The target is a co-chaperone DjlA N-terminal domain-containing protein from Bacteroidota.

Target sequence: MDIVTRKQLNILIQLAEADKHFSTLERERIFEIAKKRNFPLEAVKDLIKTPEPIGSFGALSNDQKFEYLYSCIDLMLIDEKIFDSEIIFCIDIAIKLGFKKNVVIFLKDEIHNYPMADLKRMVFERYT

Starting minibinder: QSQAEARRERQLRRQIYQILQQILKVLQKNGLEGEDGFLEELRELRNEFREANENDDGEADLQALRRKVRALRARVEQRAAQQ

In silico complex, binder last:
């Protein structure tokens, strides 16, 4: 769904800019997500130039809610540096998606230790 | 999946991630990001690891990936030592 992907990319762009550094690795990951979703790359460039307000997520399925959260944590961890501003941003997103805020620390610590399907199961069992 | 199998796979994932981060640190510390395509290879292996986690790839696939990241680490460390 074009709007679902647009909202996801908008969130990821704003996360990447939360520390005033939009690294090459973060940029590449965002464009990879867009390519996989057949989302126009020029529209990604427009979102980077003019980010949109982050709205509500009430129309998202549970799978889509988890994908938004997972991609945020994956992006936050893509390089060696984790800033408090990124953690705070991810917590705000997690709460808006309907997860308990502690899910962010759990995923930060465990996202590379388990397959995505296991993490999704654990998150819905423990952090909703 | 058995408890022992799950533990081995978790350990493989930990090792793969740690090696990927080590490679990035060595490249940055030694100014090698533009050398021999190392950064592009690192990005490709990071993508392979992400896909392995998204697809729940099994132990054999994780072992193969671990071999690839270890090989890149060895090449990067050898190049860094030659400076």
């Amino acid at each position: 769904m074009d709007i679902v992907t647009r909202k996801q990319l908008n969130i990821l762009i704003q996360l990447a800019e939360a520390d005033k550094h939009f690294s090459t690795l973060e940029r590449e990951r965002i464009f990879e997500i867009a390519k996989k979703r057949n989302f126009p790359l020029e529209a990604v460039k427009d979102l980077i130039k003019t980010p949109e307000p982050i709205g509500s997520f009430g129309a998202l399925s549970n799978d889509q809610k988890f994908e938004y959260l997972y991609s945020c944590i994956d992006l936050m961890l893509i390089d060696e540096k984790i800033f408090d501003s990124e953690i705070i941003f991810c917590i705000d997103i997690a709460i808006k998606l309907g997860f308990k805020k502690n899910v962010v620390i759990f995923l930060k610590d465990e996202i590379h230790n388990y397959p995505m399907a296991d993490l999704k199961r654990m998150v819905f069992e423990r952090y909703t | 999946q058995s408890q022992a199998e799950a533990r081995r796979e978790r350990q493989l994932r930990r090792q793969i991630y740690q090696i990927l981060q080590q490679i990035l640190k060595v490249l940055q510390k030694n100014g090698l990001e533009g050398e021999d395509g190392f950064l592009e290879e690192l990005r490709e292996l990071r993508n392979e690891f992400r896909e392995a986690n998204e697809n729940d790839d099994g132990e054999a696939d994780l072992q193969a990936l671990r071999r690839k990241v270890r090989a890149l680490r060895a090449r990067v460390e050898q190049r860094a030592a030659q400076q």

All structures here are predicted, and every effect on binding is a model's judgement of the interface rather than a measurement.

Trial 1 makes two swaps in the starting design, R13->L on helix 1 and R50->H on helix 2. The pair is far less likely to bind, by the model. R13 originally lies against the target's N113, Y114 and P115, while R50 forms a salt bridge with the target's D74 and sits close to its like-charged R29. The variant cannot be placed reliably on the target, so there are no new contacts to read, and neither swap can be singled out.

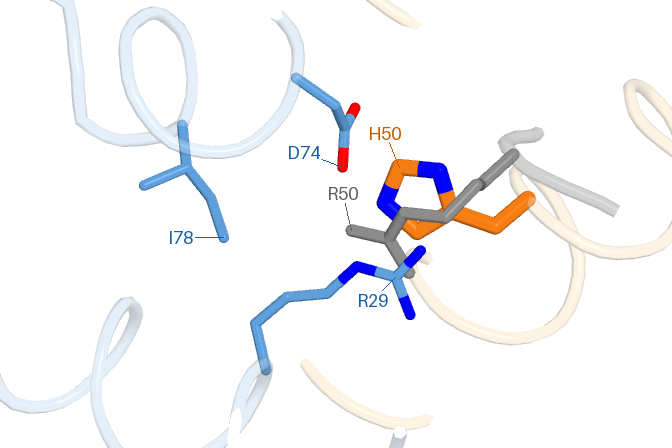
R50->H with target residues R29, D74 and I78, showing the old side chain in gray, the new one in orange and the target's residues in blue. Here and below, any dashes link polar atoms that lie close in one sampled model; the text counts only contacts that most of the models share.

Trial 2 applies R10->Y and Q21->K to helix 1 of the starting design, and the modelled interaction gets much stronger. Like the arginine, Y10 rests against the target's N113 and Y114, but it adds hydrogen bonds to E110 and N113. A ring with a polar tip seems well suited to this loop. K21 settles against the target's E80, which the glutamine only grazed. Elsewhere, binder R43 and E54 gain salt bridges to the target's E32 and K36, respectively. Both swaps are kept, and this design becomes the current lead.

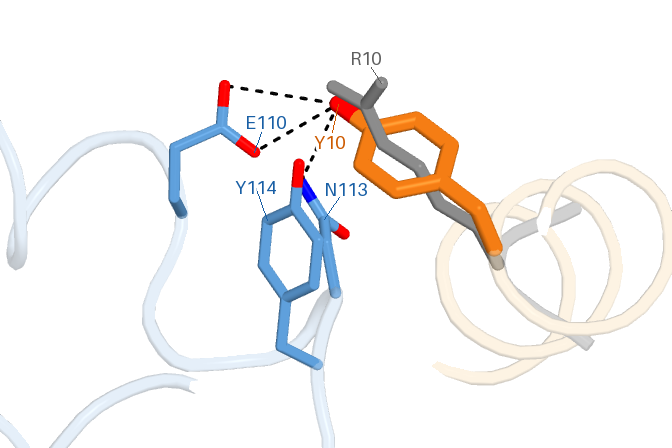
R10->Y with the target's E110, N113 and Y114.

Trial 3 tests R43->Y on helix 2, which comes out level with the current lead in the prediction. The arginine's salt bridge to the target's E32 gives way to ring contact with its L25 and E28, while binder L24 loses touch with the target's L25 and D79. The new packing may offset these losses. The swap is not kept.

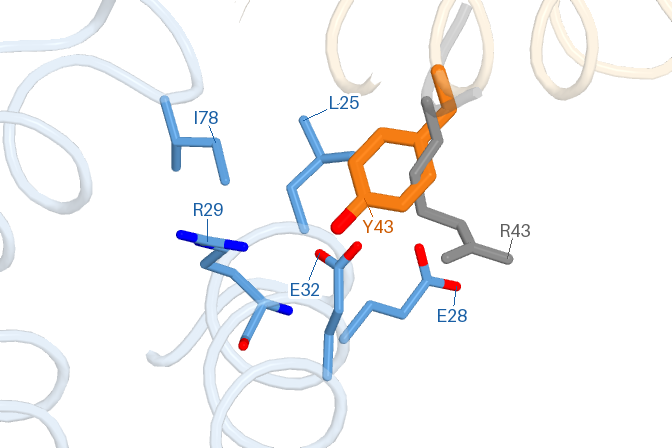
R43->Y with the target's L25, E28, R29, E32 and I78.

Trial 4 combines R50->K with D56->I, in the loop after helix 2, and falls far behind in the prediction. K50 still leans on the target's R29, but it lacks the salt bridge to D74 and lies near the positive K36. I56 touches the target's P115, as the aspartate did. Binder N47 also loses its hydrogen bond to the target's E32. The contacts point toward position 50, though this pair cannot apportion the loss.

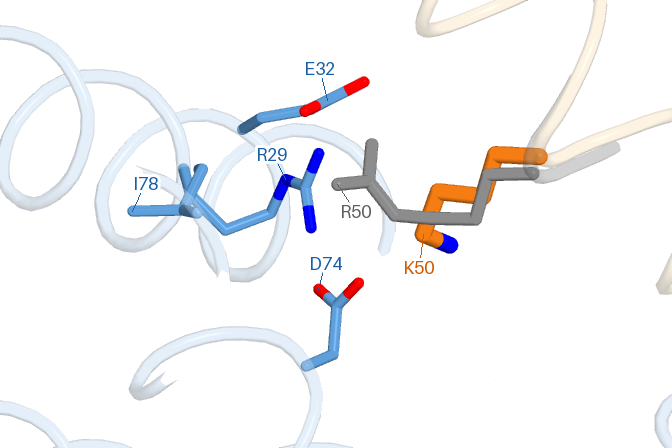
R50->K with the target's R29, E32, D74 and I78.

In trial 5, R50->K is made alone, and the modelled interaction gets weaker. The lysine stays beside the target's R29 without the compensating bridge to D74. Binder Y10 also loses its hydrogen bond to the target's N113, and binder L24 loses its contacts. Positive charge is evidently not enough here: arginine's longer reach and broad tip probably let it engage D74. The drop is smaller than in trial 4, so I56 may have added to that one.

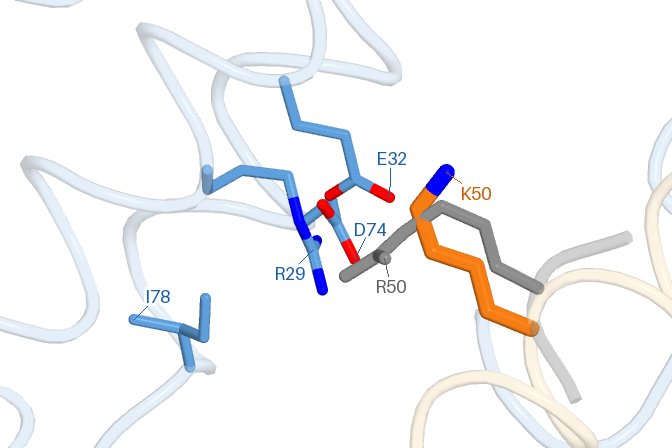
The single swap R50->K with the target's R29, E32, D74 and I78.

Trial 6 pairs Y10->F with R13->L, leaving the design much less likely to bind, by the model. Phenylalanine lacks the hydroxyl that tyrosine can use for hydrogen bonding, and leucine shortens the side chain that lay along the target's N113, Y114 and P115. The model finds no dependable placement for the binder. R13->L is common to this trial and trial 1, which casts suspicion on it without isolating it.

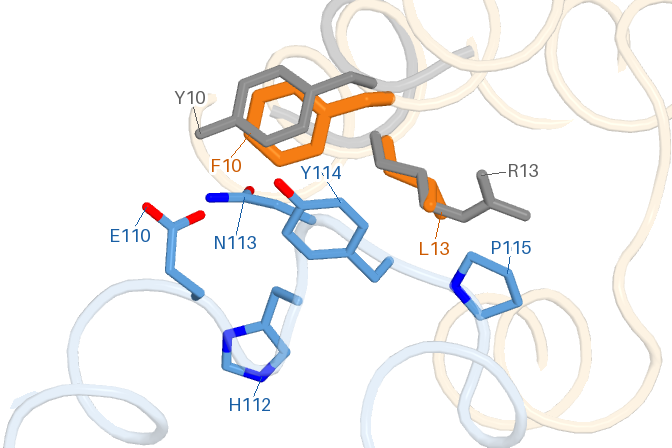
Y10->F and R13->L laid onto the earlier design's pose, with the target's E110, H112, N113, Y114 and P115.

With F49->N on helix 2, trial 7 makes the modelled interaction much weaker. The phenylalanine sits against the target's H112, which the small, polar asparagine hardly reaches. The bond from binder Y10 to the target's N113 and the contacts of binder L24 disappear too. A large nonpolar surface beside H112 probably helps seat the whole binder.

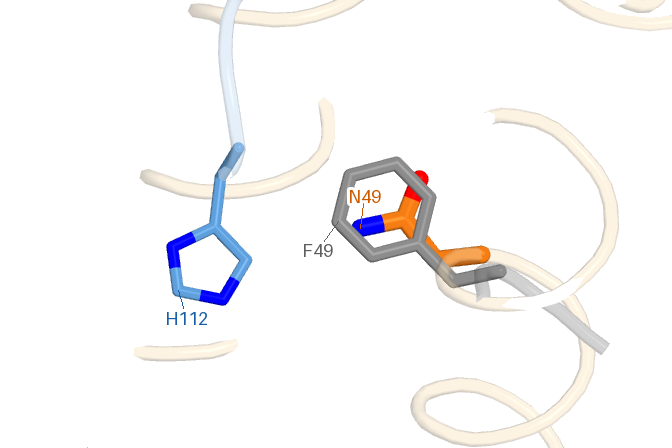
F49->N with the target's H112.

Trial 8 introduces Y17->Q on helix 1 and R43->N on helix 2. Together they come out far behind in the prediction. Q17 keeps contact with the target's H112 but loses the tyrosine's hydrogen bond to E80. N43 hydrogen-bonds to the target's E28 instead of bridging to E32, which pairs with binder R50. Since position 43 tolerated losing that bridge in trial 3, the missing ring at 17 is a plausible cause, though the short asparagine may also cost packing.

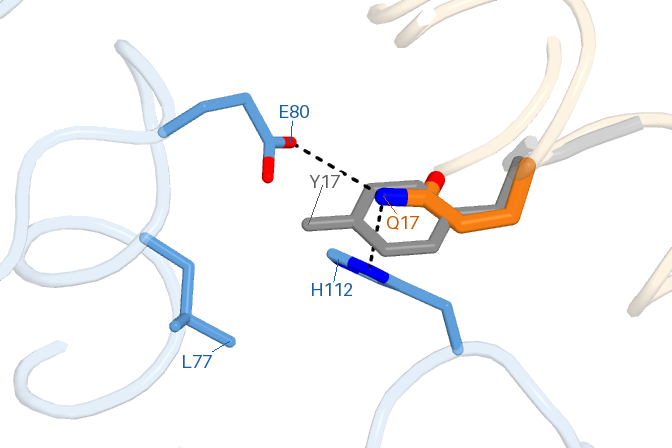
Y17->Q with the target's L77, E80 and H112.

Trial 9 swaps R46->L on helix 2, and the design comes out ahead in the prediction. The arginine lay against the target's I78 and hydrogen-bonded to its backbone, whereas the leucine makes no lasting contact with the target. Binder Y17 moves its hydrogen bond from the target's E80 to the backbone of L77, and binder K21 leaves E80. Removing the long arginine may let Y17 sit better, but the contacts do not settle the cause. The current lead now carries Y10, K21 and L46.

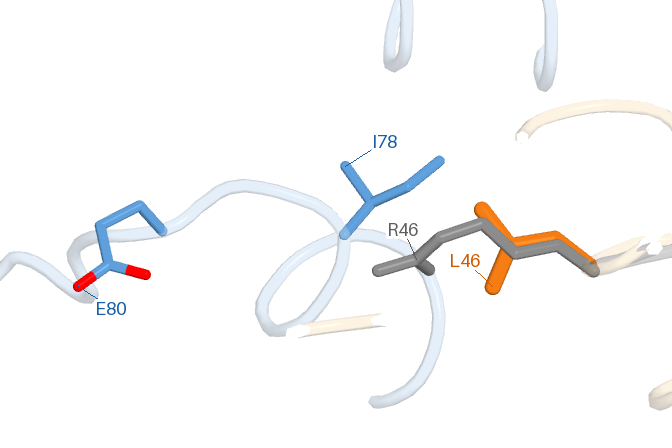
R46->L with the target's I78 and E80.

Trial 10 brings in Q28->N on helix 1 and D56->V in the loop, and the modelled interaction is essentially unchanged. N28 hydrogen-bonds to the target's E80, which the glutamine only brushed, while V56 gives up the contact with the target's P115. The effects may cancel or both be minor. Neither swap is carried forward.

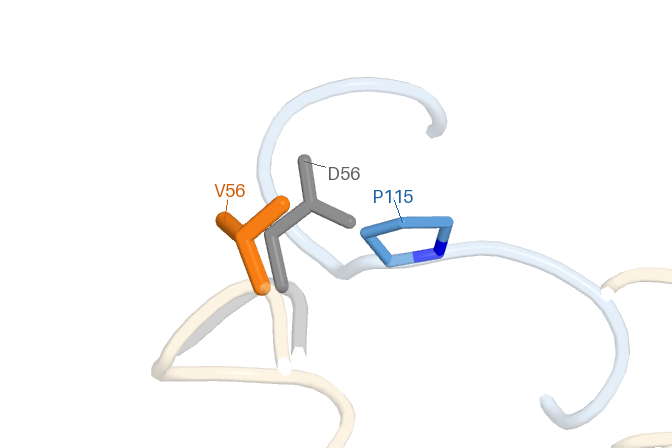
D56->V with the target's P115.

Trial 11, D56->N, leaves the design about as likely to bind, by the model. Asparagine touches the target's P115 just as aspartate does, so the negative charge appears dispensable. The current lead stays.

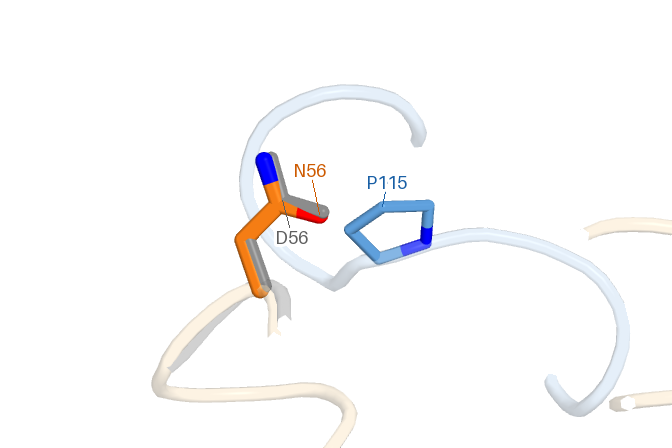
D56->N with the target's P115.

In trial 12, R43->Y joins E54->V on helix 2, and the pair comes out behind in the prediction. Y43 keeps contact with the target's L25 and E28 and hydrogen-bonds to the E28 backbone, but loses the bridge to E32. V54 trades a salt bridge to the target's K36 for contact with M116. R43->Y alone made little difference earlier, so losing E54 is the likelier cause, although the current lead has changed since then.

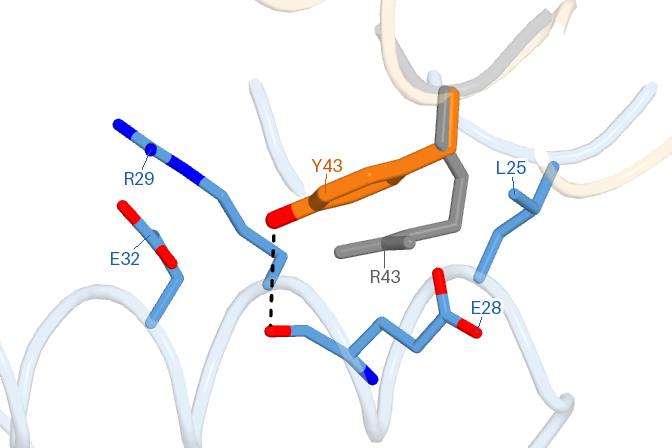
R43->Y with the target's L25, E28, R29 and E32.

Trial 13 makes Y17->N and, on helix 2, N47->H. The modelled interaction weakens sharply. N17 touches and hydrogen-bonds to the target's H112 but no longer reaches the L77 backbone. H47 keeps the hydrogen bond to the target's E32 and presses against it, while binder R43 loses its bridge there and binder K21 returns to the target's E80. As in trial 8, a smaller amide at 17 accompanies a large drop, suggesting that tyrosine's bulk and reach matter, though a second swap again clouds the result.

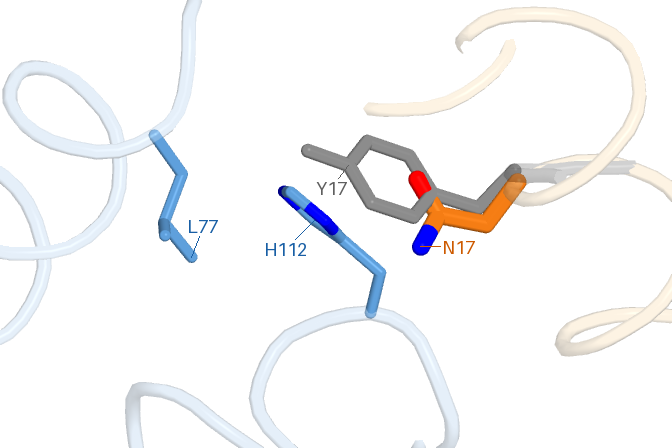
Y17->N with the target's L77 and H112.

Trial 14 puts K25->L and Q28->N on helix 1, and the prediction is about even with the current lead. Binder L25 lies against the target's E80 as the lysine did, and N28 adds contact and a hydrogen bond to the same glutamate. That bond has now twice appeared without a gain, perhaps because it merely replaces one to water. Neither swap is kept.

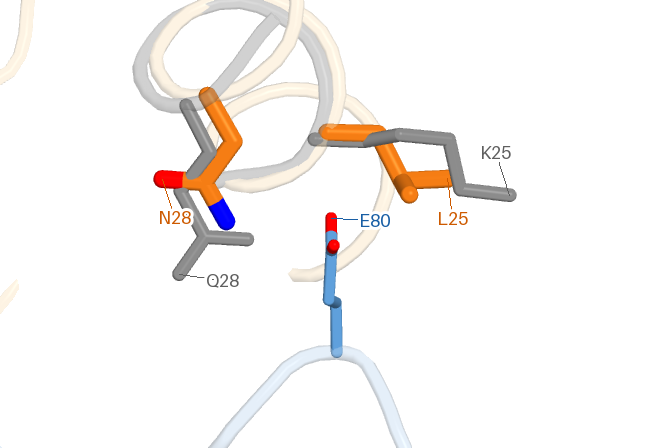
Q28->N and K25->L with the target's E80.

Trial 15 is the reversion Y10->R, which makes the design less likely to bind, by the model. Arginine still lies on the target's N113 and Y114, but contact with E110 is gone, as are the hydrogen bonds to E110 and N113. This isolates a benefit from the tyrosine and suggests that it supplied at least part of the gain in trial 2.

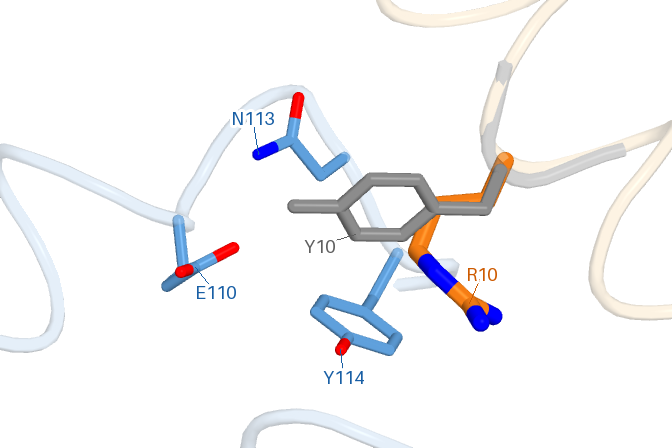
Y10->R with the target's E110, N113 and Y114.

Trial 16 couples L24->V on helix 1 with F49->M, and the modelled interaction gets weaker. The shorter valine keeps the target's D79 and picks up E80, but loses the nonpolar contact with its L25. Methionine still meets the target's H112, though without a flat ring. A preference for an aromatic at 49 would fit trial 7, but either swap could be responsible.

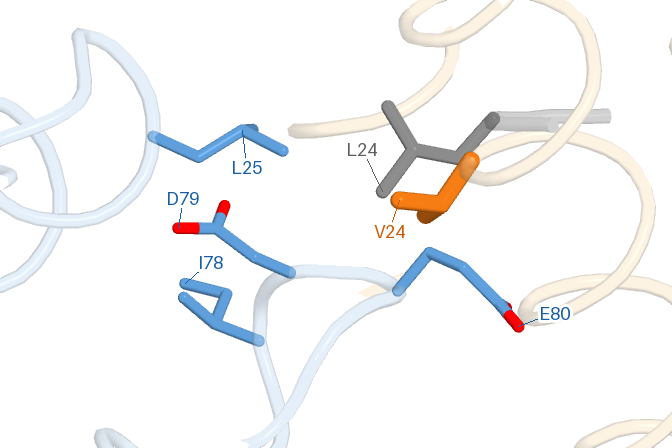
L24->V with the target's L25, I78, D79 and E80.

For trial 17, the loop swap D57->Y leaves the modelled interaction about where it was. Neither side chain holds a consistent contact with the target, so the added ring has nothing obvious to contribute. It is not kept.

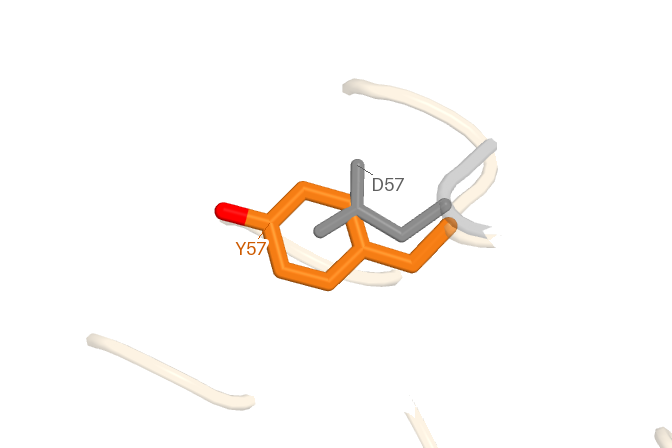
D57->Y, with no target residue close enough to be drawn.

Trial 18 tries K25->A, and the design is roughly as likely to bind, by the model. The alanine only skims the target's E80, where the lysine made fuller contact. Together with trial 14, this suggests that neither length nor charge matters much at binder position 25. The current lead is unchanged.

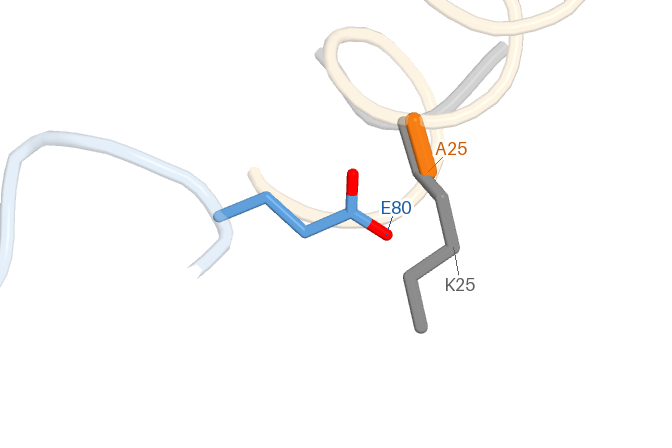
K25->A with the target's E80.

Trial 19 combines Q28->H with D56->F and comes out neither ahead nor behind in the prediction. H28 is as marginal to the target's E80 as the glutamine was, and F56 leaves the target's P115 for a glancing contact with A117. Neither ring finds much surface to cover, and neither is kept.

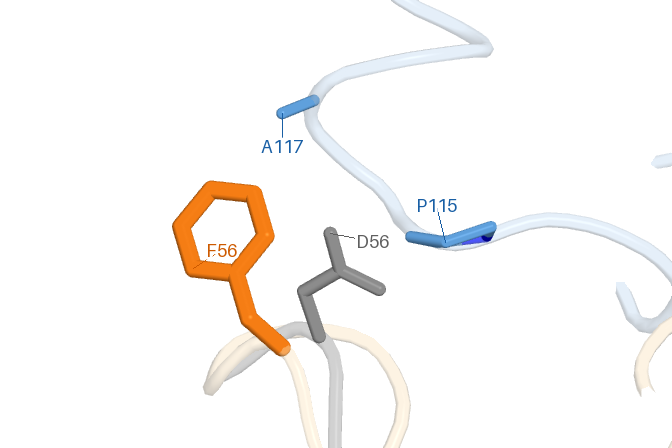
D56->F with the target's P115 and A117.

The best design overall is the one from trial 9, carrying R10->Y, Q21->K and R46->L. It comes out far ahead of the start in the prediction, and the model is confident about its interface.

Final minibinder: QSQAEARREYQLRRQIYQILKQILKVLQKNGLEGEDGFLEELRELLNEFREANENDDGEADLQALRRKVRALRARVEQRAAQQ

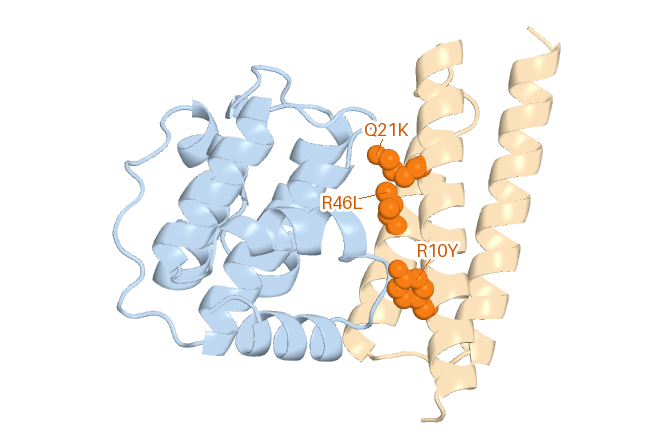
The whole final complex, with the target pale blue, the binder pale orange and the side chains that differ from the start as orange spheres.

The predictions favor a binder that meets the target's E110 to P115 stretch with large side chains. Tyrosine at binder position 10 offers both a ring and hydrogen bonds, and phenylalanine at 49 covers the target's H112. Tyrosine at 17, spanning the target's H112 and L77 backbone, and arginine at 13 also look worth keeping, although they were only replaced alongside other swaps.

Against the target's helices, the model prefers arginine to lysine at binder position 50 for pairing with D74 and, less certainly, glutamate at 54 for pairing with K36. Binder position 43 accepts arginine or tyrosine, and leucine at 24 may help by reaching the target's L25. At 46, leucine is favored over arginine despite making less contact.

The predictions argue against small polar replacements for the rings at 49 and probably 17, and against giving up the salt bridge at 50. They show little to gain from the swaps tried at binder positions 25, 28, 56 and 57.